Side-chain replacements in a nanobody against an archaeal AbiEi domain protein

The target was an archaeal protein containing an AbiEi antitoxin C-terminal domain, and the sequence used may represent only one domain.

Target: MKKLELLRELAKVPVFSNKTVRDLTGKSGQYTRLVVHRMKREKLIREIERNKYTLHEDPLLIASSITWPSYISCWAALSHHHLTEQLPTAIHVVTTRSRKRREIEFGRARIVFIKTTPSRFFGFEKIQMGGLEVFMAEPEKALIDSALFHRASFSEISEMVEKNLESIDAEKLLDCLIRVGDGATARRFGYLLEHLGIESREKLGKFVGKSYTVLDYALPAGGRRDERWMVIDNVDPR

Starting nanobody: EVQLVESGGGVVQPGGSLRLSCVASRITSSLFLMAWYRQTPGNQRDWLATILEGNFTLYADSVKGRFTVSRDNAKNTVYLQMNSLRPEDTALYYCRDESSGYWGQGTLVTVSS

This is the structural model for those sequences.
């Protein structure tokens, strides 16, 4: 296989390994190691972590393919869906897999892995980006993941929802909250949606228990108690 | 436009096995994320299993080790192999294309003691 043909085949995937190169060339392990070393030296490829390489420079093209299965969520997904103009400082990747290293650097970007349970591994789509398949949270699941994993304050999430209410599928958001099954998260969104005029109590009322949860986990805990949702509204009430 | 049709439900004795099928037609989007759910009267649909592209699978604790999800991409079909069936597995079983949100019509499984 000629070098140009190899590069064309490797460009079709976000992440490849020595095995990928060996399978494409049909050559020995020693030859493969030499070719990969040469391509690294020539700066044709980048090493992501041990035995994981890419031809691509954009971290969004590769982040959901480093550890399988996974999807991009939180700020990077919210930005992708135009729910915020704020540029992400890290690319958050949700996975069911355990990792020894939870953060890796790729160029100037920081890729941060978040472990979730199998029952919460849903609400993402396969999109085409730069000629590659990328796995990205849907808007509703990106909002929920941001709250669930505390990657955005609930004040920030509330602002994004309020400003983008017409582009958010409220029925899908409620169904996702039920499936995620986190009581504090469900009540925070239920409280928010109800104040925005969206019926939420019928589906989410089952999460209302005997204990209060703070509305914004990023702020001091004192505030107005809401007995309907068992939430302490520590944000400016409206 | 994707249409999902479940089949393979029926009546089985405790400890028995069934294989459910979900056939997709008029596919307008990727079927990369398919799931099985079940529903008993008066309750919400419960997630059971998910199959992703590359045949990676996820299971609810209640069925792990007894149920196996698989797919045949050439036939656009997803399967649920159910072994060691119990009376509490009696339900209407649905497949769902998680990316489009479309549901099948369901197939009834009855495990009678």
């Amino acid at each position: 296989m000629k070098k140009l043909e190899l590069l064309r085949e490797l460009a079709k995937v976000p992440v490849f390994s020595n095995k990928t190169v060996r399978d494409l060339t049909g050559k020995s392990g020693q030859y493969t190691r030499l070719v990969v070393h040469r391509m690294k030296r020539e700066k044709l490829i980048r090493e992501i972590e041990r035995n994981k390489y890419t031809l691509h420079e954009d971290p969004l093209l590769i982040a959901s393919s480093i550890t399988w299965p996974s999807y991009i969520s939180c700020w990077a997904a919210l930005s992708h869906h135009h729910l915020t103009e704020q540029l992400p400082t890290a690319i958050h990747v949700v996975t069911t897999r355990s990792r020894k290293r939870r953060e890796i650097e790729f160029g100037r970007a920081r890729i941060v892995f978040i472990k979730t349970t199998p029952s919460r591994f849903f609400g993402f789509e396969k999109i085409q980006m730069g000629g590659l398949e990328v796995f990205m949270a849907e808007p509703e699941k990106a909002l929920i993941d941001s709250a669930l994993f505390h990657r955005a304050s609930f004040s920030e999430i509330s602002e994004m929802v309020e400003k983008n209410l017409e582009s958010i599928d409220a029925e899908k958001l409620l169904d996702c909250l039920i499936r995620v099954g986190d009581g504090a998260t469900a009540r925070r969104f239920g409280y928010l949606l109800e104040h925005l005029g969206i019926e939420s109590r019928e589906k989410l009322g089952k999460f209302v228990g005997k204990s209060y949860t703070v509305l914004d986990y990023a702020l001091p805990a004192g505030g107005r108690r809401d007995e309907r949702w068992m939430v302490i509204d520590n944000v400016d009430p409206r | 436009e994707v249409q999902l049709v479940e089949s393979g439900g029926g009546v089985v004795q405790p400890g028995g096995s069934l294989r459910l099928s979900c056939v997709a037609s008029r596919i307008t989007s990727s079927l990369f994320l398919m799931a099985w759910y079940r529903q008993t009267p008066g309750n919400q649909r419960d997630w059971l299993a998910t199959i992703l592209e590359g045949n990676f699978t996820l299971y609810a604790d209640s069925v792990k080790g007894r149920f196996t999800v698989s797919r045949d991409n050439a036939k656009n079909t997803v399967y649920l192999q159910m072994n060691s069936l119990r009376p509490e597995d009696t339900a209407l079983y649905y497949c769902r294309d998680e990316s489009s949100g479309y549901w099948g019509q369901g197939t009834l499984v009855t495990v009678s003691s």

The site centered on target residues 118 to 126, which run from helix through loop into strand, along with W68, P69, T96, R97, E133, F135, E138, R179 and K206. Numbering is sequential along each chain, not an antibody scheme. All structures and binding changes were computed, and none was measured in the lab. Each mutant carried one replacement in the nanobody and was compared with the incumbent, the best design up to then.

1. L52->E replaced a CDR2 leucine that rested against target W68. It yielded a binder predicted to grip much less firmly than the starting design. No reliable pose emerged, but burying a carboxylate beside a tryptophan would probably be costly.

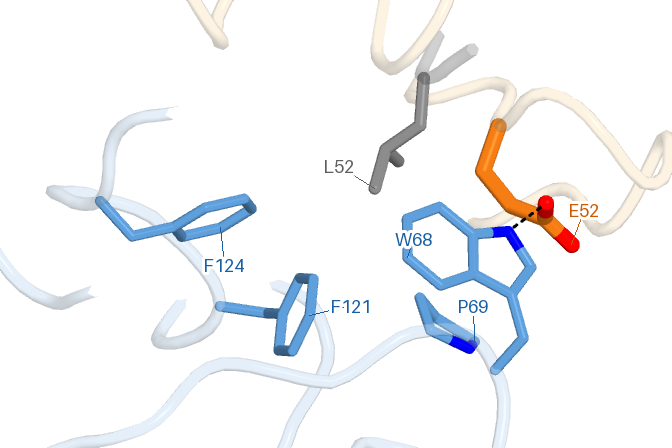
L52->E near target W68, P69, F121 and F124, with the old side chain gray, the new one orange and target residues blue. The close-ups each come from a single predicted structure, whose polar contacts are dashed; the description keeps to bonds found in a majority of the models.

2. F56->G removed a CDR2 ring that lay on target P69. Predicted binding weakened greatly, and the complex could not be modelled with confidence. Glycine presumably gave up the ring's nonpolar contact and may also have loosened the loop.

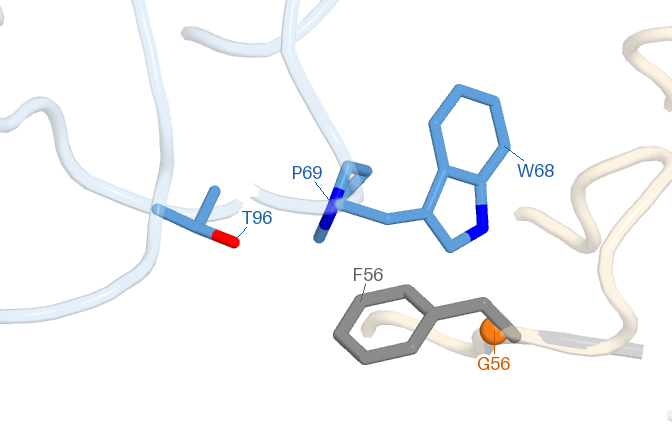
F56->G laid onto the earlier pose, with target W68, P69 and T96.

3. L33->F changed a CDR1 leucine touching target F124. With this replacement, the binder was expected to grip more tightly, and it became the incumbent. F33 reached target F122 as well as F124, suggesting that a ring filled this aromatic patch better. CDR2 contacts also shifted: L52 traded target W68 for P69 and F121, and E53 gained a backbone hydrogen bond with W68.

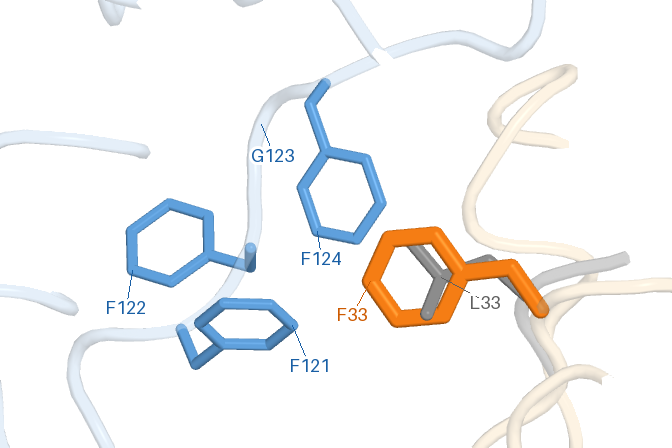
L33->F beside target F121, F122, G123 and F124.

4. S99->R altered a CDR3 serine that only grazed target E138. The resulting binder was predicted to hold far less firmly than the incumbent. Although arginine might have paired with that glutamate, no dependable pose was found; perhaps there was no room for it.

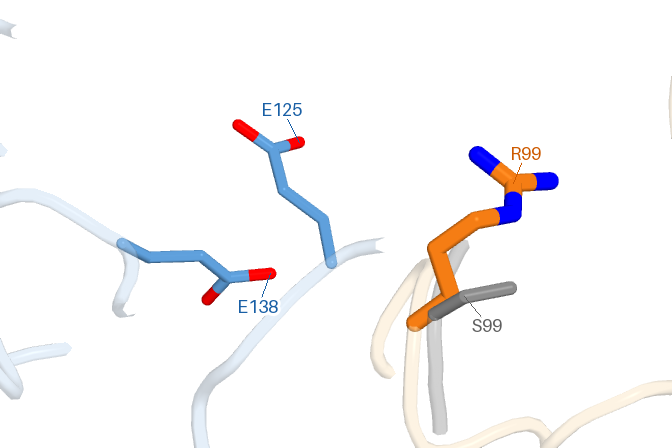
S99->R near target E125 and E138.

5. F33->W enlarged the CDR1 ring lying against target F122 and F124. This sharply weakened modelled binding and left the placement uncertain. Since phenylalanine had improved on leucine, the indole probably exceeded the space available.

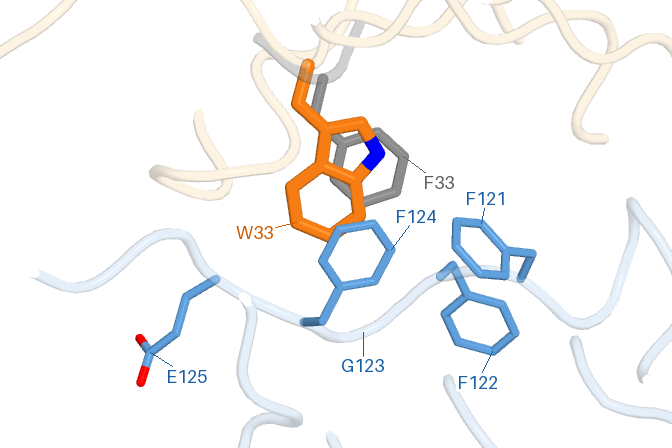
F33->W beside target residues F121 through E125.

6. E53->I replaced a CDR2 glutamate that had a salt bridge to target K126 and a backbone hydrogen bond with W68, while sitting near the like-charged E133. Once it was made, the expected grip was much looser, with no trustworthy pose. Losing the salt bridge apparently outweighed any relief from repulsion.

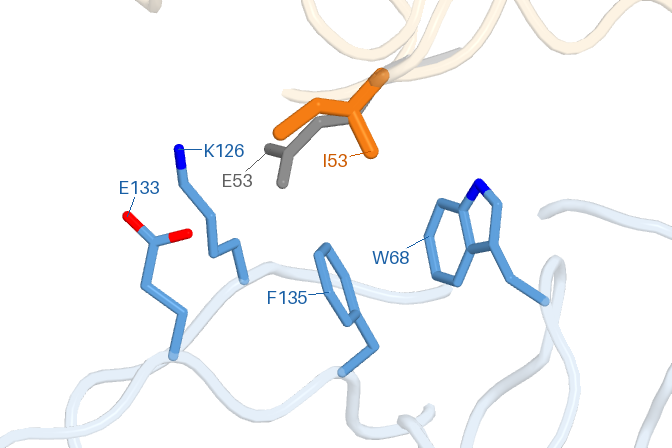
E53->I with target W68, K126, E133 and F135.

7. F56->Y added a hydroxyl to the CDR2 ring, which by then touched target W68, P69 and R97. It gave a binder predicted to grip more firmly, and this became the incumbent. Y56 kept the same partners, while binder F32 lost contact with target F124. The contacts did not explain the gain, though a hydroxyl may suit the polar surroundings of R97.

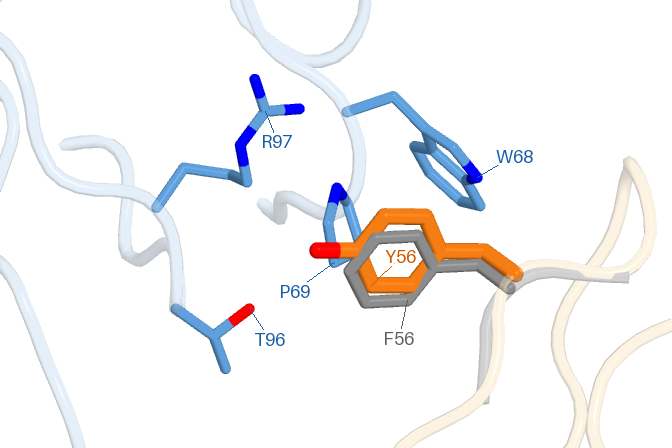
F56->Y against target W68, P69, T96 and R97.

8. Y56->G deleted that side chain from its seat on target W68, P69 and R97. Computed binding weakened severely, and again glycine gave no convincing pose. Together, the mutants at this position suggested that the ring helped anchor CDR2.

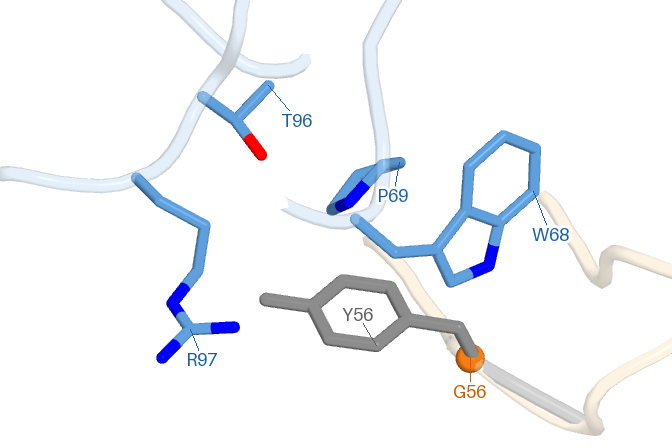
Y56->G laid onto the earlier pose, with target W68, P69, T96 and R97.

9. F32->I exchanged a CDR1 ring lying on target K126 and F135 for a branched aliphatic side chain. With it in place, the binder was expected to hold much more loosely. I32 still met K126 but no longer F135, so hydrophobicity without the ring's reach seemed insufficient.

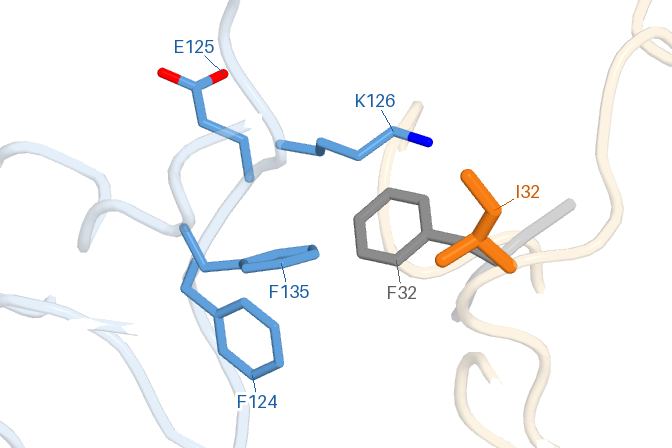
F32->I beside target F124, E125, K126 and F135.

10. L58->I moved the branch point of a CDR2 leucine nestled against target T96, P118 and F121. It produced a binder with a far weaker predicted grip. I58 retained P118 and F121 but lost T96, and binder F32 regained target F124. So large a penalty for an isomer suggested a close fit to leucine's shape.

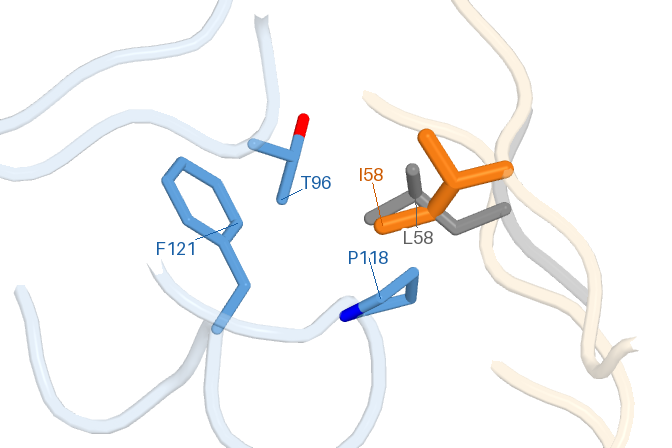
L58->I against target T96, P118 and F121.

11. S99->D put an acid in place of the CDR3 serine that brushed target E138. Modelled binding fell steeply, and no pose could be assigned with confidence. Repulsion from E138 was plausible, but arginine had also fared badly, so the position may need something small and neutral.

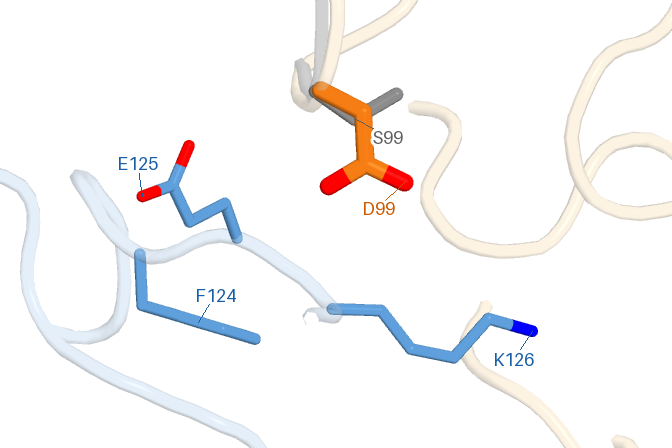
S99->D laid onto the earlier pose, with target F124, E125 and K126.

12. E53->D shortened the CDR2 acid that paired with target K126, lay near E133 and made a backbone hydrogen bond with W68. After this replacement, the expected grip was far looser. Yet D53 preserved all those relationships and also packed against W68. The contacts offered no explanation; the shorter side chain may have strained to reach the lysine.

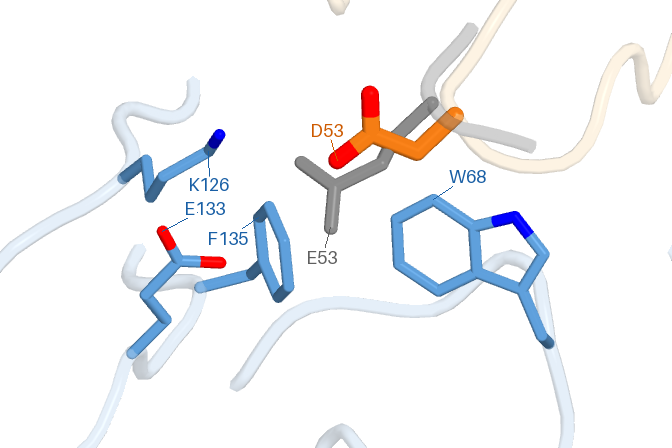
E53->D with target W68, K126, E133 and F135.

13. S30->D replaced a CDR1 serine that hydrogen-bonded to target K126. It yielded a binder predicted to hold more firmly, which took over as the incumbent. D30 formed a salt bridge with K126, joining binder E53 on that lysine. The added attraction apparently outweighed its proximity to target E133.

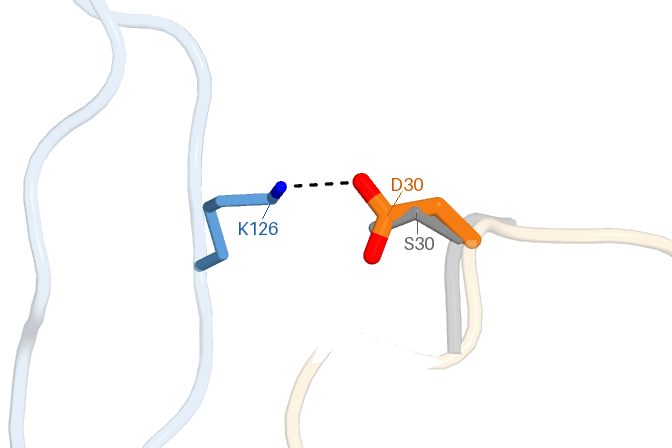
S30->D beside target K126.

14. F32->H swapped the CDR1 phenyl ring, then touching target E125, K126 and F135, for an imidazole. This greatly weakened predicted binding. H32 kept only K126, and binder D30 was no longer close to target E133. As with isoleucine, the lost contact with F135 pointed to a need for a larger nonpolar ring.

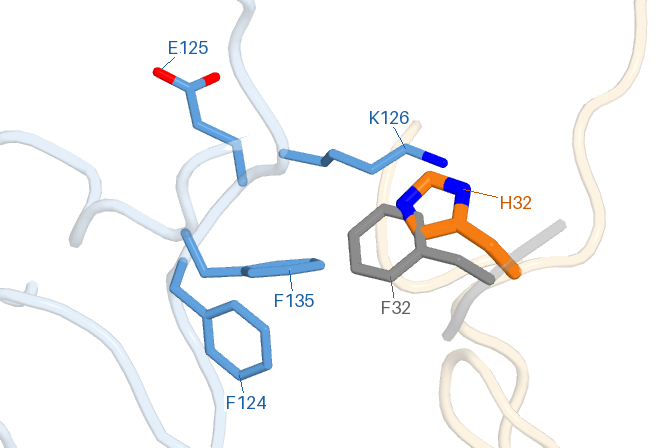
F32->H beside target F124, E125, K126 and F135.

15. L52->I reshaped the CDR2 leucine resting on target P69 and F121. Once it was made, the binder was expected to grip more loosely, though the drop was smaller than with glutamate. I52 kept those partners and added target W68, while binder Y56 lost W68. The new branch may have disturbed the tyrosine's packing.

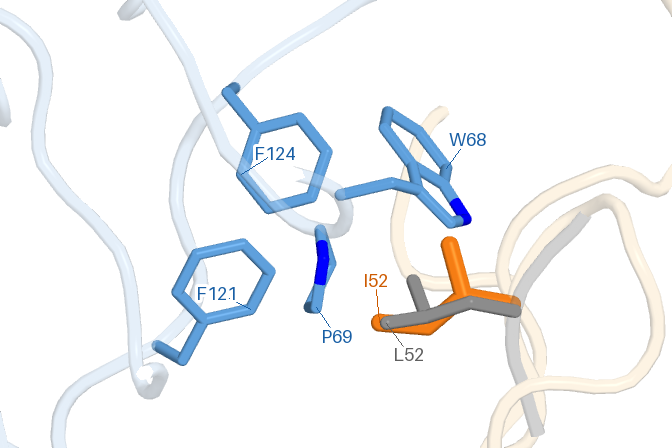
L52->I near target W68, P69, F121 and F124.

The best design overall carried L33->F, F56->Y and S30->D. It was predicted to bind far better than the starting nanobody, and its interface was modelled with confidence.

Final nanobody: EVQLVESGGGVVQPGGSLRLSCVASRITSDLFFMAWYRQTPGNQRDWLATILEGNYTLYADSVKGRFTVSRDNAKNTVYLQMNSLRPEDTALYYCRDESSGYWGQGTLVTVSS

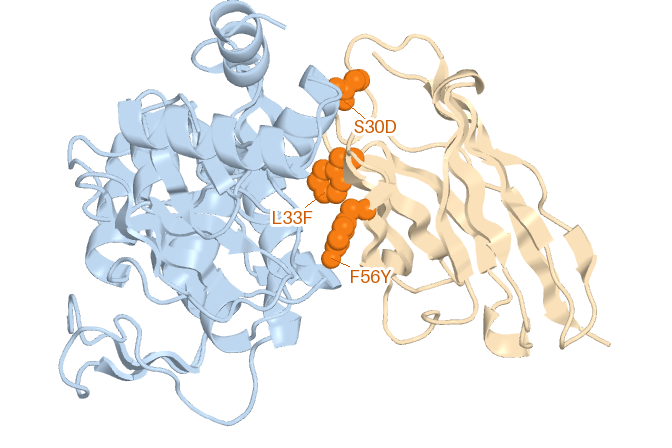
The final complex, with the target pale blue, the binder pale orange and side chains that differ from the start as orange spheres.

The predictions favored closely fitted nonpolar side chains over most of this site. In CDR1, that meant phenylalanine at 32 against target F135 and the E125–K126 segment, and phenylalanine at 33 against F122 and F124. In CDR2, it meant tyrosine at 56 over target W68, P69 and R97, leucine at 52 on P69 and F121, and leucine at 58 on T96, P118 and F121. Target K126 was best served by acids, aspartate at binder 30 and glutamate at 53, despite nearby E133.

The final model also placed binder Y37 and E98 on target R179, Q44 on K206, and W47 on P118 and S119. These were never varied, nor was binder R96 near the like-charged R179, so their importance remained untested.

The predictions argued against isoleucine or histidine at binder 32, tryptophan at 33, an acid at 52, a shorter or nonpolar side chain at 53, glycine at 56, isoleucine for either CDR2 leucine, and a charge of either sign in place of S99.